The target is a bacterial antitoxin SocA-like Panacea domain-containing protein: MVNVHDVAVYILEKMGPLMAMKLQKLVYYSQAWSLVWDEEPLFSEKIEAWANGPVVPALYNSHRGQFKVSELSEGNSSNLTPTQRETIDEVINFYGDRSSLWLSDLTHKEDPWIDARQGLMLGERGNKEITHAAMAEYYSSL

The starting design is a 66-residue minibinder: VSLLDDDLLDFLAGIAFYADGMSDAEGERAFGLTPEEVEELVAEYYELLAEERREERREERREERR

Folding the sequences together gives this model.
Amino acid sequence: MVNVHDVAVYILEKMGPLMAMKLQKLVYYSQAWSLVWDEEPLFSEKIEAWANGPVVPALYNSHRGQFKVSELSEGNSSNLTPTQRETIDEVINFYGDRSSLWLSDLTHKEDPWIDARQGLMLGERGNKEITHAAMAEYYSSL
Amino acid sequence: VSLLDDDLLDFLAGIAFYADGMSDAEGERAFGLTPEEVEELVAEYYELLAEERREERREERREERR
């Protein structure tokens, strides 16, 4: 069983230490493209539409207060299948050179985050779930 | 101590990111900053985000030329 920590550990192994915000966004896009390309989620942990973009709270709690994340106390990249690794590798290739700011701004322009933010002002705290269905619908249409 | 622009950007992004999920009391304990100081840093972060967006628009215009 793959969980969000397995995915995050794999990303850290491939890229080295990352700013926490960037790690969260790469994890988000890994799930998005797994739903589109592989037609399955990588992990079942919830993704929520926070003010600064999509966040997986289970992962946030694992690196809470660490601005740059080099390792996590749990997660095992050997739990990933070759197909799942290929999906994450493509996400890293496409998004990995972008700044944390660029990635955060991109998520604010995309329907899964926007729709989960309905009724909230810019910068207002919120925690509505970004569903697998919302992500699959939007990212398959790109 | 003088920091690189990238180090300042990373710090501001980190503050804005973590403040999004913490109470004021938790943020004060984690950062050693008052809520007012956090607000000022978050405002600076959003100004930098706006500048990044302007740079993106210039790059997009270059890519659209044939």

On the target, the site includes loop residues Trp50, Ala51, Asn52 and Arg125, a stretch from Tyr60 to Phe67, and a helical surface bearing Leu101, Trp102, Asp105 and Lys109. All structures here, and every gain, loss or tie, are computed estimates rather than measurements.

### Asp10Phe and Ala16Asn

With Asp10Phe and Ala16Asn installed in helix 1, this candidate is predicted to bind worse than the start. Neither design can be placed reliably on the target, so contacts offer no explanation.

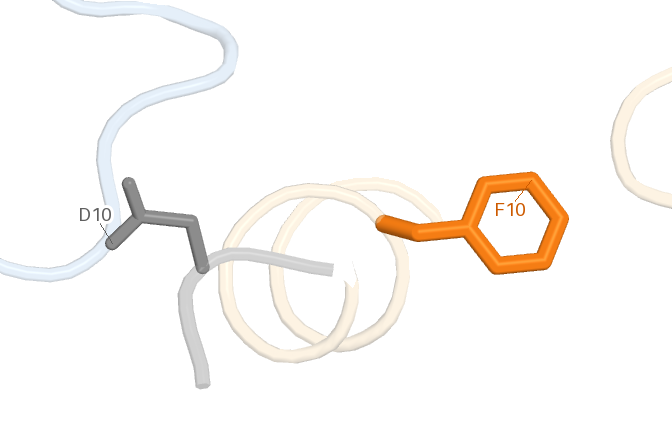
Asp10Phe, with the old binder laid onto the new pose: the old side chain is gray, the new one orange, and target residues, blue in close-ups, are too distant to appear here. Only one of the repeated predictions is pictured each time, with dashes for its possible hydrogen bonds; the discussion ignores those that don't recur across predictions.

### Asp20Ala

Binding is expected to decrease with Asp20Ala, also in helix 1. The binder's placement is still uncertain, and the start remains the current lead.

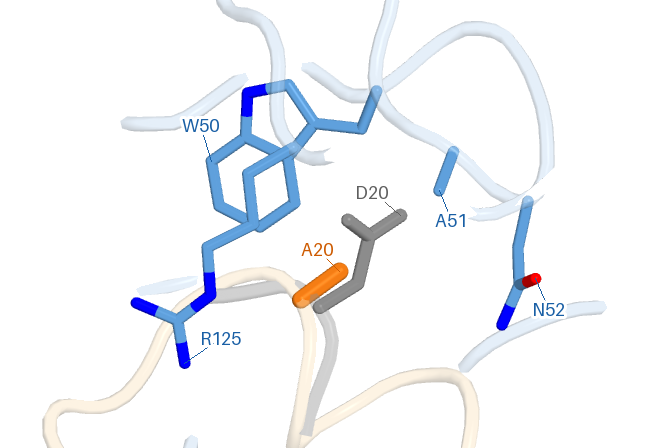
Asp20Ala with target Trp50, Ala51, Asn52 and Arg125.

### Tyr45Trp

Given Tyr45Trp in helix 3, the model expects improved binding, and this becomes the current lead. The binder now takes a defined position, with Trp45 resting against target Met21 and Leu101 and hydrogen bonding to target Asn52. An indole plausibly suits this spot because it combines a broad hydrophobic face with a hydrogen bond donor.

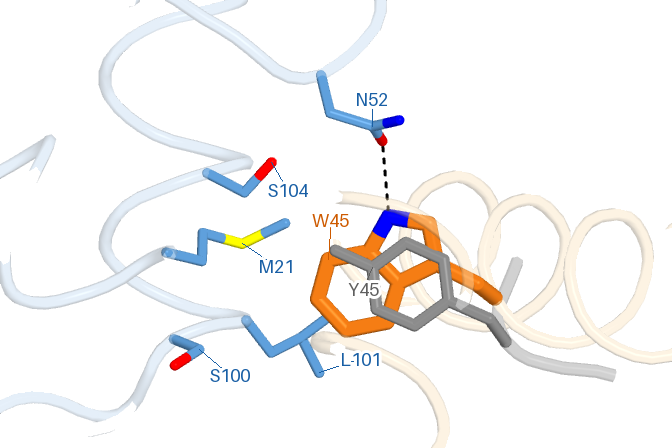
Tyr45Trp with target Met21, Asn52, Ser100, Leu101 and Ser104.

### Gly21Ala

The predicted affinity of Gly21Ala, in helix 1, comes out about even with the current lead, so glycine stays. Its backbone hydrogen bond to target Arg64 gives way to alanine packing against target Trp50 and Tyr60. Binder Phe17 gains target Val55, but binder Tyr18 loses its backbone hydrogen bond to target Tyr60 and its packing against target His63, and binder Asp20 leaves target Trp50. The gains and losses may cancel.

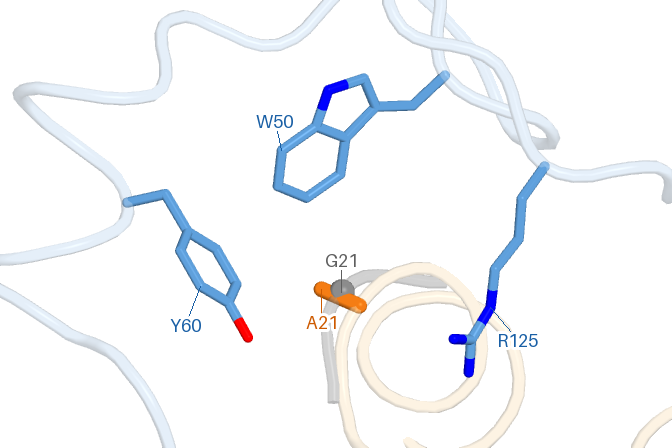
Gly21Ala with target Trp50, Tyr60 and Arg125.

### Asp20Trp

With Asp20Trp installed, the candidate is predicted to be a far poorer binder. In the current lead, Asp20 nestles against target Trp50 and Ala51, hydrogen bonds to the backbone of target Ala51 and Asn52, and bonds to target Arg125 through its own backbone. Tryptophan leaves the complex without a reliable arrangement, probably because it is bulky and cannot accept hydrogen bonds as a carboxylate does.

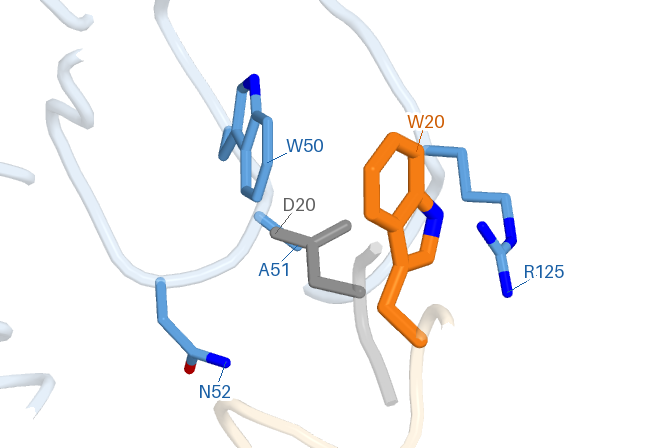
Asp20Trp with target Trp50, Ala51, Asn52 and Arg125.

### Glu56Arg

Once Glu56Arg is made in helix 3, binding is expected to increase, and the substitution is kept. Glutamate forms a salt bridge with target Lys109 but sits near the like charge of target Asp105. Arginine reverses both relationships, lies along target Trp102, Leu106 and Lys109, and hydrogen bonds to the Trp102 backbone. Binder Glu60 now pairs with target Lys109, and binder Glu52 meets target Trp102. Both target charges thus have partners, which may contribute to the gain along with the added packing.

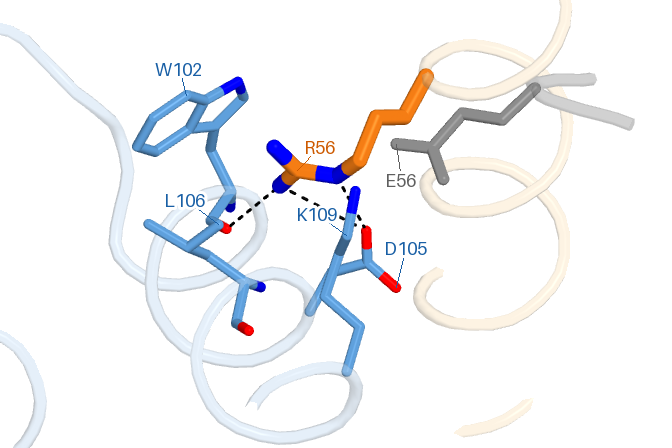
Glu56Arg with target Trp102, Asp105, Leu106 and Lys109.

### Leu3Gly and Ala30Met

Given Leu3Gly and Ala30Met, modelled binding improves, and both carry forward. Binder loop position 3 has no lasting target contact either way. In helix 2, Met30 reaches target Gly65 and Phe67, which alanine does not. Binder Phe17 gains target Val55, while binder Phe11 and Tyr18 lose packing against target Phe67, and Tyr18 also against target Gly65. Methionine's reach is a tempting explanation, but neither substitution is tested alone.

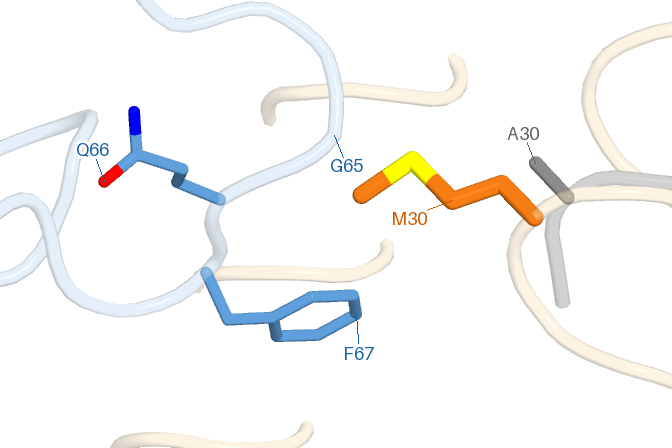
Ala30Met with target Gly65, Gln66 and Phe67.

### Asp20Ala revisited

Set against the current lead, Asp20Ala comes out behind in predicted affinity. Alanine only grazes target Ala51, Asn52 and Arg125, and the aspartate's hydrogen bonds disappear, although binder Trp45 gains target Ser100. With both a small and a large replacement faring worse, the carboxylate itself seems to matter.

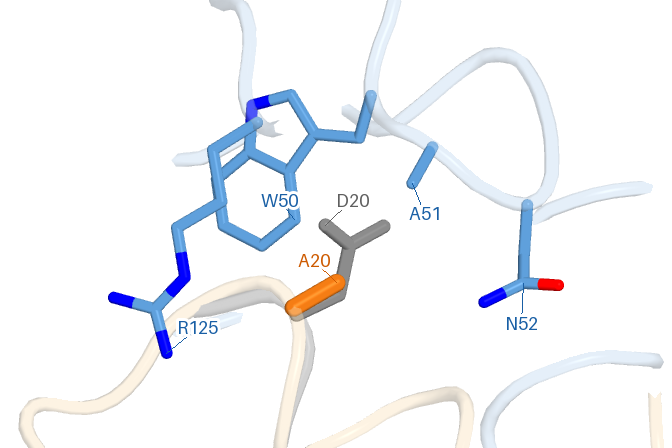
Asp20Ala with target Trp50, Ala51, Asn52 and Arg125.

### Leu9Met

With Leu9Met in helix 1, the candidate is predicted to be a roughly equivalent binder, so leucine stays. Both side chains touch target Leu101, and their similar size and hydrophobicity probably let them do the same job.

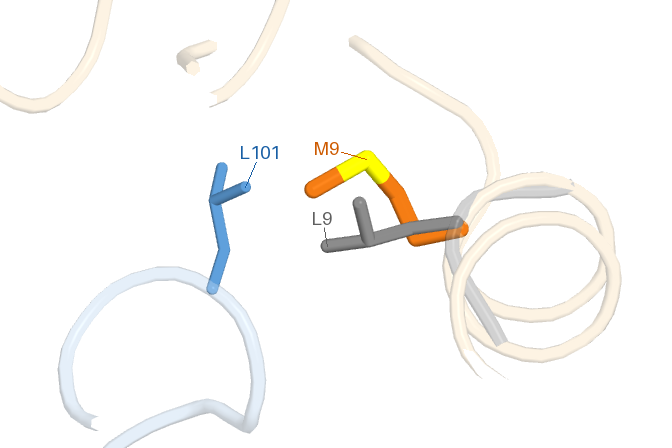
Leu9Met with target Leu101.

### Leu48Thr

Binding is expected to fall below the current lead with Leu48Thr in helix 3. Both residues contact target Leu101, but threonine is shorter, more polar and less suited to a helix. Binder Ala13 gains target Met21, while binder Glu52 and Arg56 lose packing against target Trp102 and Lys109, respectively, suggesting that helix 3 sits less snugly.

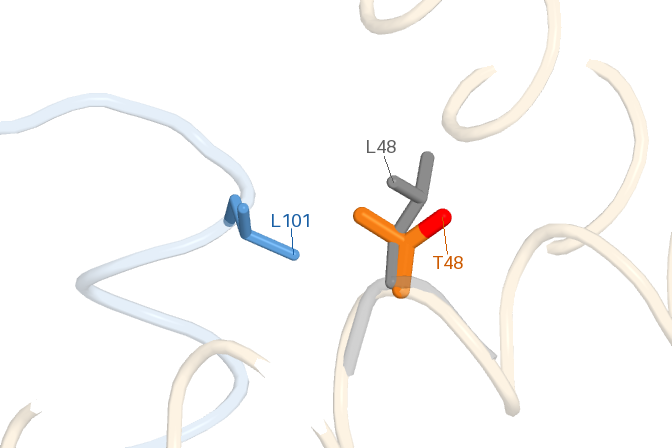
Leu48Thr with target Leu101.

### Gly14Leu

Given Gly14Leu in helix 1, the model expects diminished binding. Glycine just brushes target Met19 and Phe67, whereas leucine presses against both, and binder Ile15 loses its own contact with that phenylalanine. The extra bulk may displace a useful neighbor.

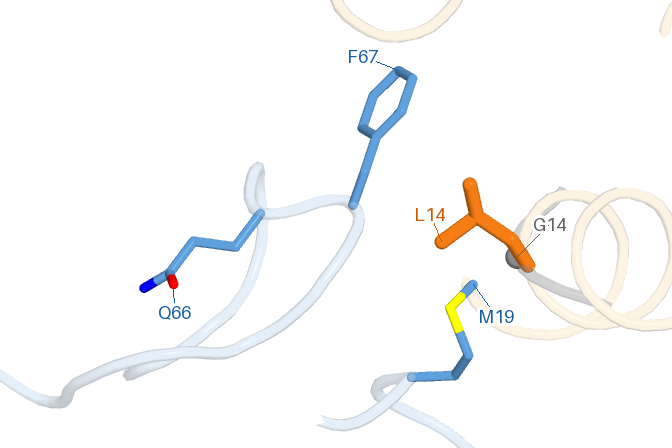
Gly14Leu with target Met19, Gln66 and Phe67.

### Asp5Pro and Val42Leu

The computed affinity of Asp5Pro with Val42Leu comes out ahead, and both join the current lead. In this comparison, neither loop position 5 nor helix 3 position 42 consistently touches the target. Binder Tyr46 gains packing against target Asn52, and binder Arg56 no longer holds its charge near target Lys109. The benefit may be indirect, perhaps from a stiffer loop or altered helix packing, and cannot be assigned to either substitution.

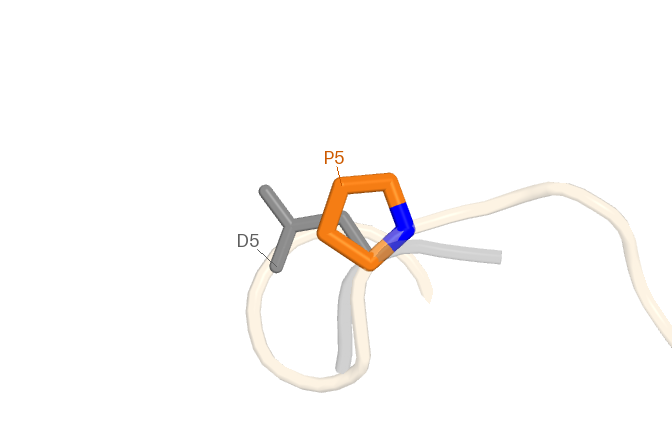
Asp5Pro, with no target residue near enough to draw.

### Ala19Trp

With Ala19Trp installed in helix 1, the candidate is predicted to be a superior binder and becomes the current lead. Either residue hydrogen bonds to target Arg125 through its backbone, and the indole adds no steady contact. Binder Tyr18 and Asp20 gain packing against target Gly65 and Asn52, respectively. Meanwhile, binder Phe17 loses target Val55, binder Met30 loses target Phe67, and binder Asp20 loses its bond to the target Ala51 backbone. These mixed changes do not clearly explain the gain.

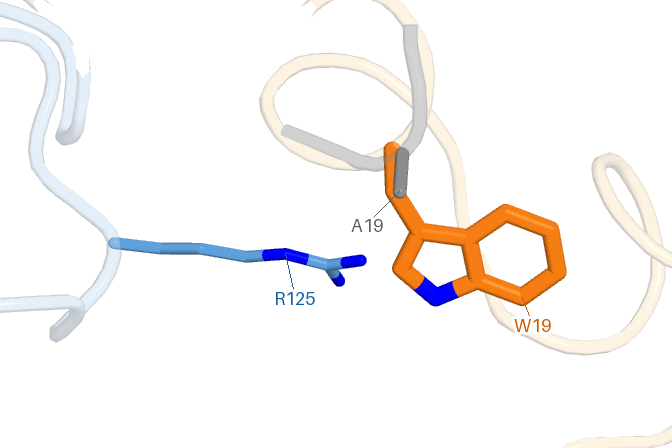
Ala19Trp with target Arg125.

### Gly21Ala revisited

Once Gly21Ala is made in this lead, binding is expected to decrease sharply. Glycine skims target Trp50, Tyr60 and Arg64, while alanine leans on Trp50. Binder Asp20 gains a backbone hydrogen bond to target Arg125, and binder Tyr18 loses its own to target Tyr60. That loss also occurs in the earlier, neutral Gly21Ala candidate, so it cannot be the whole explanation. The intervening substitutions may leave less room to accommodate a methyl group.

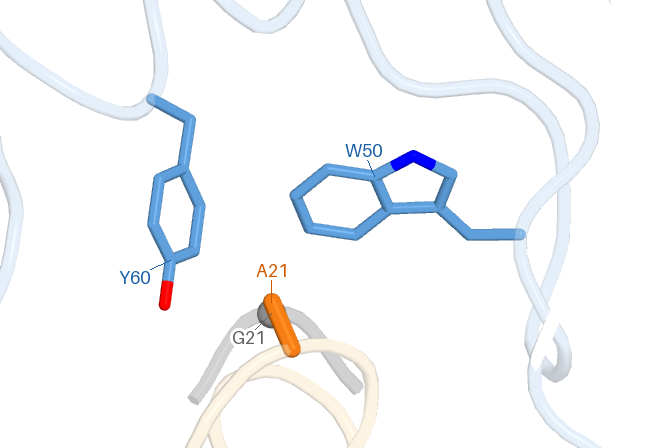
Gly21Ala with target Trp50 and Tyr60.

### Ser23His

Given Ser23His, in the loop after helix 1, modelled binding is weaker. Serine lightly touches target Arg125, and histidine finds no stable partner. Binder Asp20 regains its bond to the target Ala51 backbone but loses packing and a hydrogen bond with target Asn52, which may account for the drop.

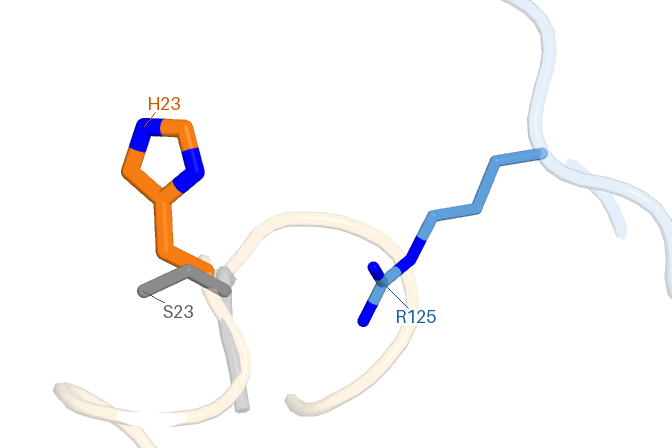
Ser23His with target Arg125.

### Asp6Ala and Gly21Ala

The predicted affinity of Asp6Ala with Gly21Ala comes out far behind the current lead. Binder loop position 6 has no persistent target contact either way, while binder Ala21 meets target Trp50 and Tyr60. Binder Tyr18 again loses its backbone bond to target Tyr60, and binder Asp20 and Met22 lose packing against target Asn52 and Arg64, respectively, despite gains at target Leu101 and Arg125. Gly21Ala alone causes a large predicted drop in this lead, making it the likely cause.

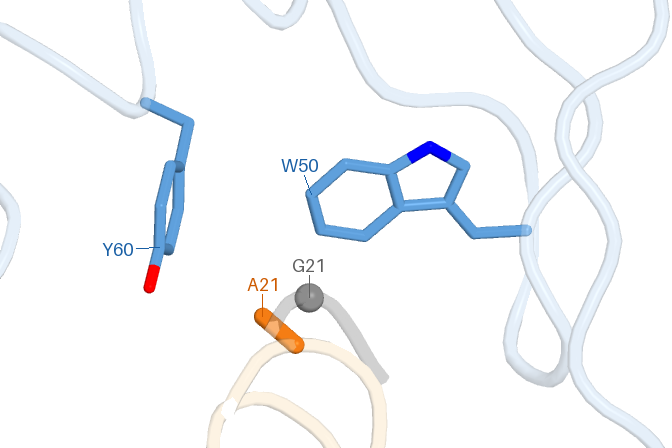
Gly21Ala with target Trp50 and Tyr60.

The best design overall, predicted to bind far better than the start, carries Leu3Gly, Asp5Pro, Ala19Trp, Ala30Met, Val42Leu, Tyr45Trp and Glu56Arg: VSGLPDDLLDFLAGIAFYWDGMSDAEGERMFGLTPEEVEELLAEWYELLAEERRERRREERREERR

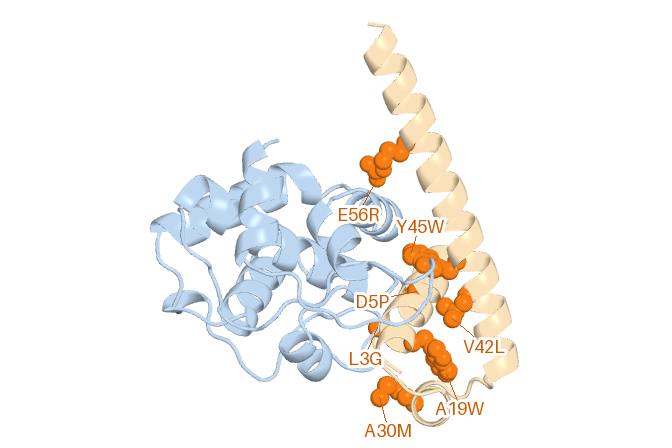
The final complex, with the target pale blue, the binder pale orange and side chains that differ from the start as orange spheres.

For this target, the predictions favor a helix 1 with aromatic Phe17 and Tyr18 against target Tyr60 and His63, plus Asp20 hydrogen bonding to the target loop at Asn52. Binder Trp19 helps for unclear reasons. Hydrophobic binder residues, including Pro5, Phe11, Ile15 and Phe31, surround target Phe67 in the final model, although their separate contributions are untested.

On helix 3, the predictions favor Trp45 against target Met21, Asn52 and Leu101, and hydrophobic Leu48 on that same leucine. They also favor complementary charges, with binder Arg56 facing target Asp105 and binder Glu60 facing target Lys109. The binder changes to avoid are removing the carboxylate at 20, putting a short polar residue at 48, and adding bulk at Gly14, Ser23 or, in the final interface especially, Gly21.